Fitting a nanobody to a nucleoside triphosphate hydrolase

This site on a nucleoside triphosphate hydrolase from Sphingomonadaceae poses a mixed chemical problem. Hydrophobic side chains from a helix and neighboring strands lie among arginines and aspartates, so a binder must cover a greasy surface while accommodating both kinds of charge. All structures and binding outcomes here are computed predictions, not measurements.

Target sequence: MTGEALAPLIAIVGSDGSGKSTVGEALLAWLNESRRTELHHLGKQTGNIGRAIARWPIVGQRLDKTIVRKSGGARDPKGPGAFTALVIYLFSMRRVRRFKRMLADRRRGITILADRFPQTAVPGPMDGLGLAKARSSGFQGMLARRERRHYEWMEAYRPTLVIRLNVDLATALARKPDHRPSSLKTKIEDVPRLTFDGAPIVDLDSTRPLEEVIADAKAAILRVLNP

Starting nanobody: QVQLVESGGGLVQTGDSLRLSCAASGRTYIVFLMGWFRQAPGKERELVAAINLINDKTYYADFAKGRFTISRDNAKNMLYLRMSSLKPEDTAVYYCAASKRAGTKYTAAQFDYWGQGTQVTVSS

A model of the two together, with the target as the first chain:
Amino acid sequence: MTGEALAPLIAIVGSDGSGKSTVGEALLAWLNESRRTELHHLGKQTGNIGRAIARWPIVGQRLDKTIVRKSGGARDPKGPGAFTALVIYLFSMRRVRRFKRMLADRRRGITILADRFPQTAVPGPMDGLGLAKARSSGFQGMLARRERRHYEWMEAYRPTLVIRLNVDLATALARKPDHRPSSLKTKIEDVPRLTFDGAPIVDLDSTRPLEEVIADAKAAILRVLNP
Amino acid sequence: QVQLVESGGGLVQTGDSLRLSCAASGRTYIVFLMGWFRQAPGKERELVAAINLINDKTYYADFAKGRFTISRDNAKNMLYLRMSSLKPEDTAVYYCAASKRAGTKYTAAQFDYWGQGTQVTVSS
């Protein structure tokens, strides 16, 4: 029921190197001066599962390496095999569980600052469908259809405001010199294409000093929260 | 969701000044960018001026710099365009536009809400 009274949700989106962490930390502290606000990470967390499983004797070590390799295989042109599709699906279900925990807080009147937000407009690394390249039939197809239904459900809870941090490749590499330029370039190019089902989006140029970006983000948040 | 109504157009002479107004109503708090576009017969709609509602930074098309001034009254939800030193080539339908996004691109595709337009005619 879309008439449900939910506390505000402010999503911060942007590629690595866009200043998302710095902006997010400042906004969280600032929002908490006037209202209870909690940070929720709605991106993928493949490393956490791998580390937990790796603590098991022999099986954990092999499975951890397999999970890391298979999560990367979602981008293969041939599409994922059945095991890889299941692994990708399970990571998406972990995102759904984190999303449900976030919704529970919203229902309690807690304002949410979301680091990333799920979306269906652009498949791939900017929190889009992981199984977009899966074959349409069989087990992989069933998983892909179920994943899409979950993402559409999550996206229907449109953020109150999306703060979209735009950066160029040179600035992003200066901030994150250990990142691969080709991967970072793809993410930077995908960011402007994210629509979040028509949610209000404020585009901020994060090549500027981040204190100015933070000030603009605060002004946009105040405009939305105090109509 | 957001309604825009322009006023203040009309027939003026070369060299005159004119102020266009745009009244915004509805869910105006979701709008972060407003601007004025114009469209002459047979031409594409082009940006005249825009204002970022977050930080009040303004942008002007080259033809408008020095002659036109965009401003707003946030309390009244009004957007203004003061046009001075008008020329016959300024003759067009002027549109108020608003966007849910406060990006750095000011093309017509970036704007979500549009007024009906007001005619400005500048005679020789």
């Amino acid at each position: 029921m879309t008439g449900e009274a939910l506390a505000p949700l402010i999503a911060i989106v942007g590629s690595d190197g866009s200043g998302k962490s710095t902006v997010g930390e400042a906004l969280l502290a600032w929002l908490n001066e006037s209202r209870r606000t909690e940070l929720h990470h709605l991106g993928k967390q493949t490393g956490n599962i791998g580390r937990a499983i790796a603590r098991w004797p022999i099986v954990g070590q092999r499975l951890d390496k397999t999970i890391v390799r298979k999560s990367g295989g979602a981008r293969d042109p041939k599409g994922p095999g059945a095991f890889t599709a299941l692994v990708i699906y399970l990571f998406s279900m972990r995102r759904v569980r984190r999303f449900k925990r976030m919704l529970a807080d919203r229902r309690r009147g807690i304002t949410i600052l979301a680091d990333r937000f799920p979306q269906t407009a652009v498949p791939g690394p900017m929190d889009g469908l992981g199984l977009a390249k899966a074959r349409s039939s069989g087990f992989q197809g069933m998983l892909a259809r179920r994943e899409r239904r979950h993402y559409e459900w999550m996206e229907a809870y449109r953020p109150t405001l999306v703060i979209r941090l735009n950066v160029d490749l040179a600035t992003a590499l200066a901030r994150k010199p250990d990142h691969r330029p080709s991967s970072l370039k793809t993410k930077i190019e995908d960011v402007p294409r994210l629509t979040f089902d028509g949610a209000p989006i404020v585009d901020l140029d994060s090549t500027r000093p981040l204190e100015e970006v933070i000030a603009d983000a605060k002004a946009a948040i105040l405009r939305v929260l105090n109509p | 969701q957001v309604q825009l109504v322009e006023s203040g157009g009309g027939l003026v002479q070369t060299g005159d000044s004119l102020r266009l107004s745009c009244a915004a109503s509805g869910r105006t708090y979701i709008v972060f960018l407003m601007g004025w576009f114009r469209q002459a017969p047979g031409k594409e709609r082009e940006l005249v001026a825009a204002i970022n509602l977050i930080n009040d930074k303004t942008y002007y098309a080259d033809f408008a710099k020095g002659r036109f001034t965009i401003s707003r009254d946030n309390a009244k939800n009004m957007l203004y365009l003061r046009m001075s030193s008008l020329k016959p080539e300024d003759t067009a339908v002027y549109y108020c536009a608003a966007s849910k996004r406060a990006g750095t691109k000011y093309t017509a595709a970036q704007f979500d809400y549009w007024g009906q337009g007001t005619q400005v005619t500048v005679s020789s």

Numbering is sequential along each chain and follows no antibody scheme. Each candidate adds substitutions to the best design so far, initially the starting nanobody.

The first candidate is K100Q+A102V, in the binder's CDR3. K100 hydrogen-bonds to the backbone of target G198, while A102 grazes the target strand from I201 to D203. This variant should bind less tightly than the starting design. It has no reliable modelled placement, so the lost lysine and the bulkier valine are both possible causes.

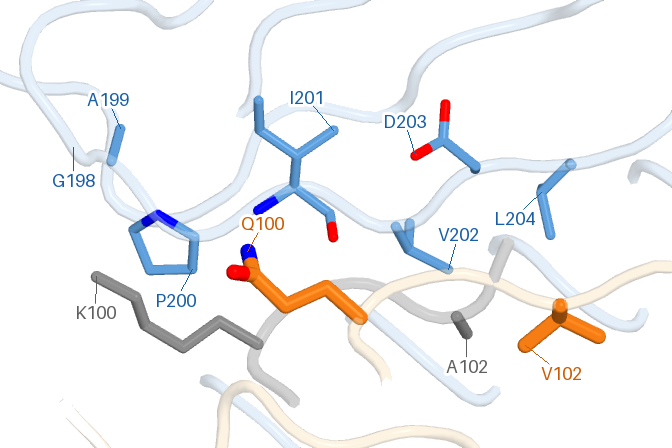
K100Q+A102V near target G198 through L204, with old side chains gray, new ones orange and target residues blue. These views use one predicted model apiece and draw its polar contacts as dashes; the text follows the consensus of the predictions, so the two can differ.

In Y29N+L33G+G103S, CDR1 residue Y29 starts out against target P227, L33 has no lasting target contact, and G103 in CDR3 brushes target D203. The predicted outcome for engagement of the target is a large improvement, and all three substitutions carry forward. N29 keeps the P227 contact and hydrogen-bonds to the backbone of target V224, while positions 33 and 103 gain no contacts. Elsewhere, binder F32 reaches target P200, and binder A102 packs against target V202 and forms a backbone hydrogen bond with target I201. Binder L53 eases off target R223. A short amide plausibly suits the exposed backbone at the helix end, and the loops may seat better, but no single substitution can take the credit.

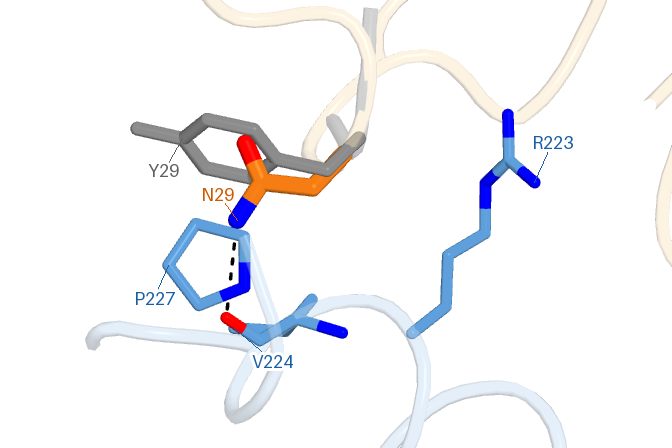
Y29N beside target R223, V224 and P227.

I30G+R101H alters a CDR1 isoleucine resting on target P200 and a CDR3 arginine near the like charge of target R164. Swapped into the best design so far, the pair is predicted to impair binding severely. H101 hydrogen-bonds to target R164 and D203 and packs against target I201 and D203, but G30 scarcely reaches the proline, and binder T28 loses its backbone hydrogen bond to target R223. Glycine may loosen CDR1 more than the new bonds can repay.

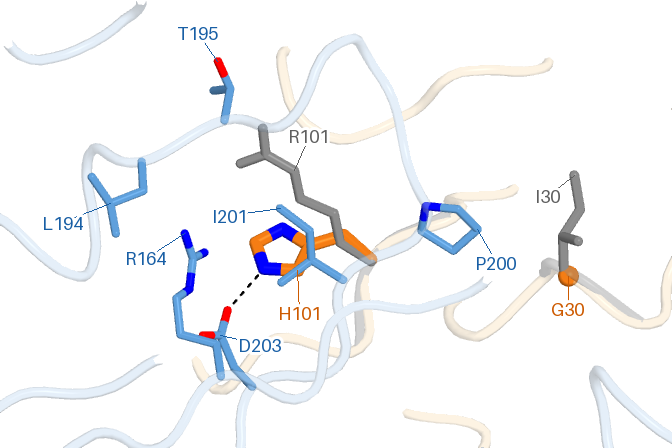
I30G+R101H with target R164, P200, I201 and D203.

Next comes T28S+K100F+R101F. The backbone of binder T28 bonds to target R223, and R101 sits near target R164. K100, besides bonding to target G198, now lies on target P200 and pairs its backbone with that of target I201. The computed call is that binding is sharply down. No dependable pose emerges; adjacent aromatic rings may be poor replacements for flexible, charged side chains on this partly polar surface.

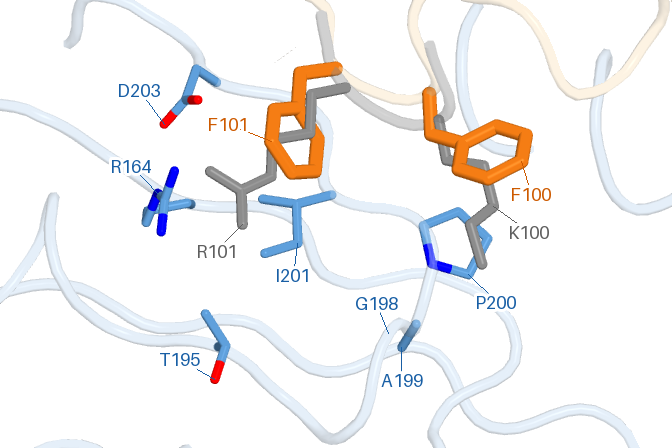
K100F and R101F with target R164, G198, P200 and I201.

I30V+L53Y changes the isoleucine on target P200 and a CDR2 leucine that only skims target R223. Relative to the best design so far, this candidate is expected to bind about the same, and it is not kept. V30 preserves the proline contact, and Y53 packs against the arginine. A smaller branched side chain seems adequate at position 30, although opposing effects could be cancelling.

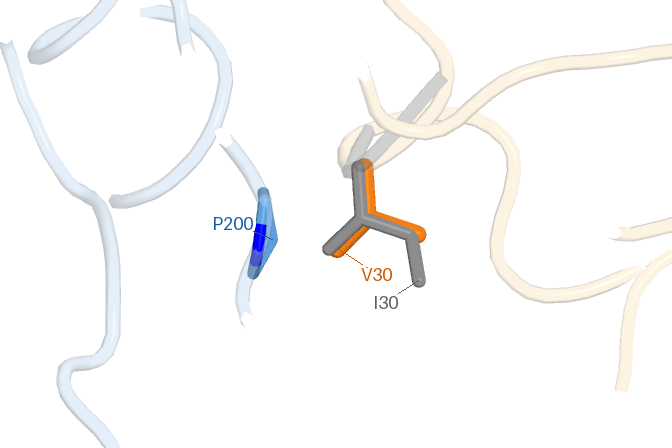
I30V next to target P200.

T28Q+T104P involves two binder threonines: T28 bonds through its backbone to target R223, and T104 in CDR3 has no consistent partner on the target. This form of the binder is predicted to grip more tightly, and both substitutions carry forward. Q28 retains the backbone bond, while P104 now rests against target D203. Proline may add contact and stiffen CDR3 beside the target strand, though the glutamine could also contribute.

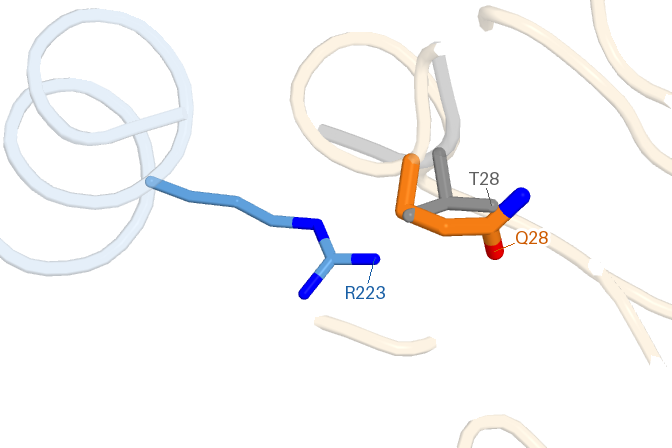
T28Q next to target R223.

In N29Y+V31Y+R101M, binder N29 bonds to target V224 and packs against it and P227, while the backbone of V31 bonds to target R223. R101 touches target I201, near R164. The variant should bind far less tightly than the best design so far. Its placement is uncertain, but tyrosine presumably forfeits the asparagine's hydrogen bond, and two large rings may crowd CDR1. Any relief of charge repulsion at position 101 fails to compensate.

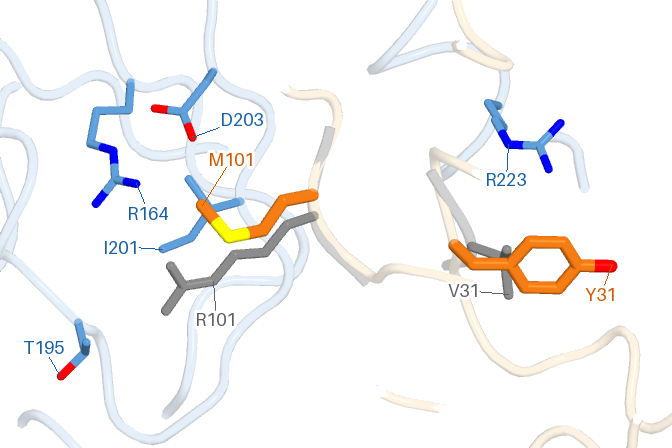
V31Y and R101M with target R164, I201, D203 and R223.

Q28T+K100L restores threonine where the binder backbone meets target R223 and replaces the lysine spanning target G198, P200 and I201. The modelled outcome for engagement is a large loss. L100 keeps the proline contact and backbone pairing but cannot bond to G198. T28 barely reaches target R223, which now lies near the like charge of binder framework residue R72. The missing lysine amino group is a likely cause, although CDR1 is disturbed too.

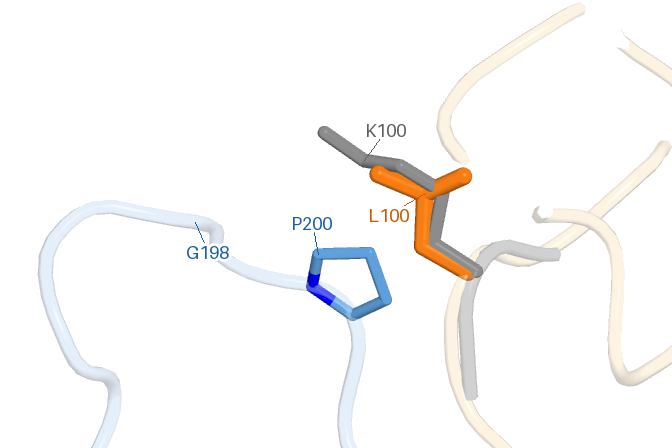
K100L beside target G198 and P200.

A102V+S103N enlarges neighboring CDR3 residues. A102 pairs its backbone with target I201 and D203 and packs against target V202, while S103 lightly touches target D203. Introduced into the best design so far, the change greatly impairs predicted binding. No trustworthy pose results. Backbone pairing needs a close approach, which a branched valine might obstruct.

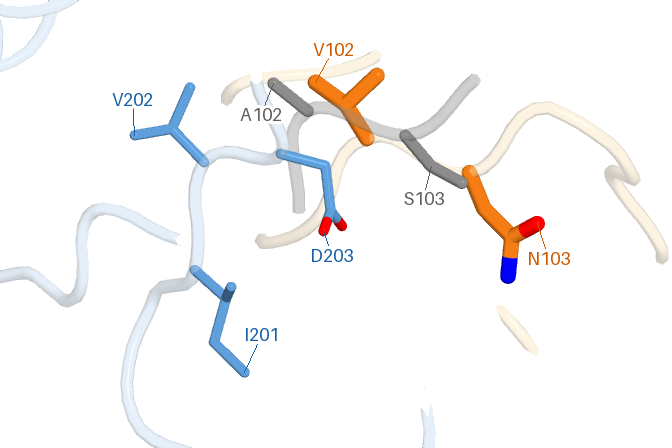
A102V+S103N along target I201, V202 and D203.

F32M+K100Y replaces the CDR1 ring nestled among target L161, P200, V202, A220, R223 and V224, together with the lysine bonded to target G198. Here the prediction is that binding falls steeply. The complex cannot be modelled with confidence. Methionine may fill the hydrophobic hollow less well than a flat ring, and tyrosine probably cannot reproduce the lysine's bond.

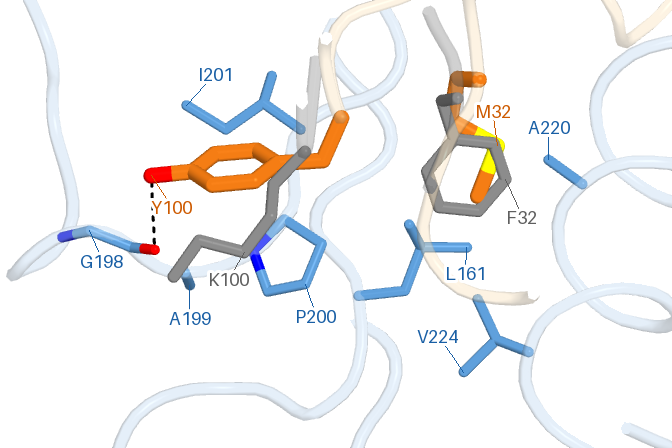
F32M+K100Y with target L161, G198, P200, A220 and V224.

N29S+A102V shortens the asparagine bonded to target V224 and enlarges the alanine against target V202. Relative to the best design so far, it is expected to bind much worse. No reliable contacts are available to explain why. Serine may be too short for the bond, and A102V again accompanies a loss, though never on its own.

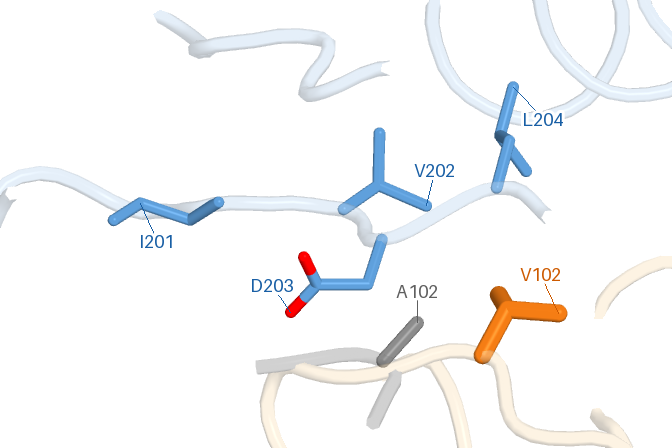
A102V beside target I201 through L204.

Q28W+I30L stays within CDR1, where the Q28 backbone bonds to target R223 and I30 leans on target P200. This form is predicted to grip the target far less tightly. It finds no convincing bound arrangement, so tryptophan's bulk and leucine's different branching remain only possible explanations.

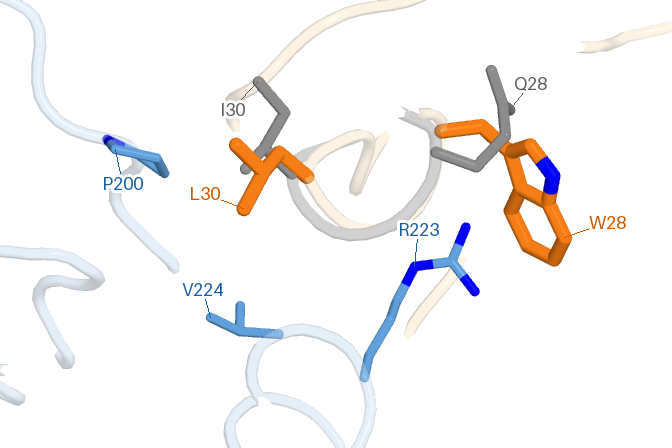
Q28W+I30L with target P200, R223 and V224.

L53V+R101K makes conservative substitutions at the leucine skimming target R223 and the arginine on target I201, near R164. The variant should bind less tightly than the best design so far. V53 still skims its partner, and K101 stays on I201 without the close like-charge pairing. Binder N29 and I54 gain contacts with target R223 and A219, respectively, but binder A102 and P104 lose their packing on target V202 and D203. Loosening along the strand may outweigh the gains on the helix.

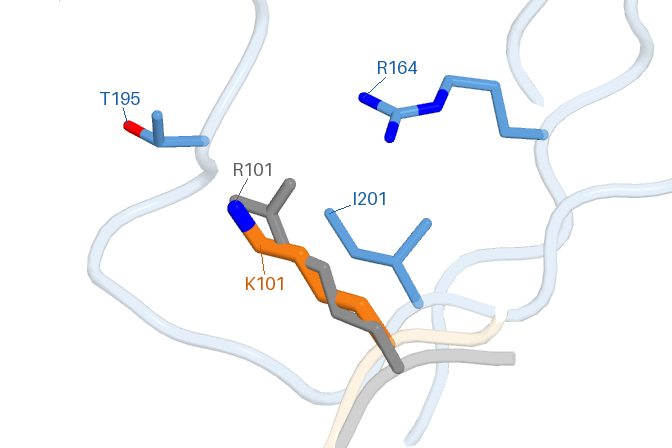
R101K with target R164, T195 and I201.

N29Y+P104R replaces the asparagine bonded to target V224 and the proline resting on target D203. The computed outcome for engagement is a large loss. With no credible pose, there is no evidence of a salt bridge from the new arginine to that aspartate. Losing the amide's bond, the proline's rigidity or both could be responsible.

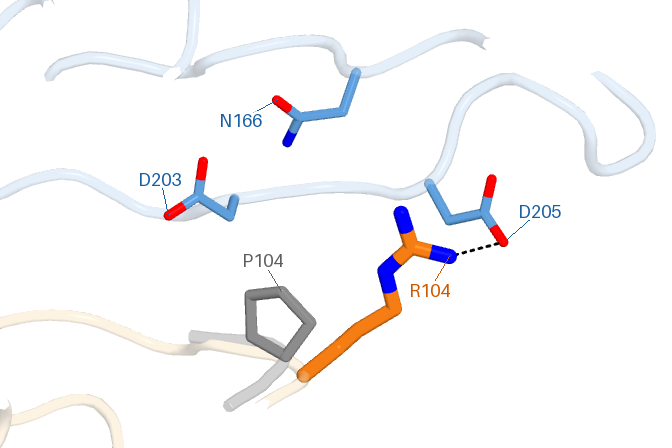
P104R near target N166, D203 and D205.

The best design overall carries T28Q+Y29N+L33G+G103S+T104P. It is predicted to bind far better than the starting nanobody, through a confidently modelled interface.

Final sequence: QVQLVESGGGLVQTGDSLRLSCAASGRQNIVFGMGWFRQAPGKERELVAAINLINDKTYYADFAKGRFTISRDNAKNMLYLRMSSLKPEDTAVYYCAASKRASPKYTAAQFDYWGQGTQVTVSS

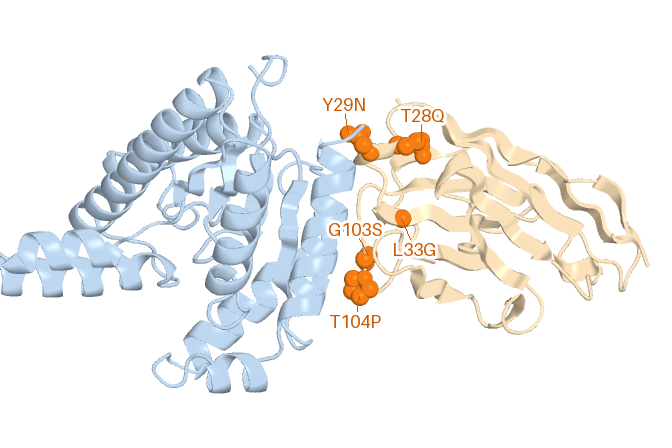
The whole final complex, with the target pale blue, the binder pale orange and side chains that differ from the start as orange spheres.

The predictions favor a binder that combines hydrophobic packing with hydrogen bonds to the target's backbone. Aromatic F32 sits between the target's helix and strands, flanked by I54 on target V202, D216 and A220 and by isoleucine or valine at position 30 on target P200. A short amide at binder position 29 suits target V224, while the backbones of positions 28 and 31 hold target R223. In CDR3, the favored pattern is lysine at 100 to reach target G198, arginine at 101 despite the nearby positive charge, a small alanine at 102 to pair with the target strand, and proline at 104 against target D203.

The predictions disfavor candidates that add large rings to CDR1, put glycine at 30 or valine at 102, or replace K100 or R101. Because every substitution comes with others, these preferences are inferences from combinations. Together they suggest that preserving the close fit of both loops matters more than adding an isolated contact.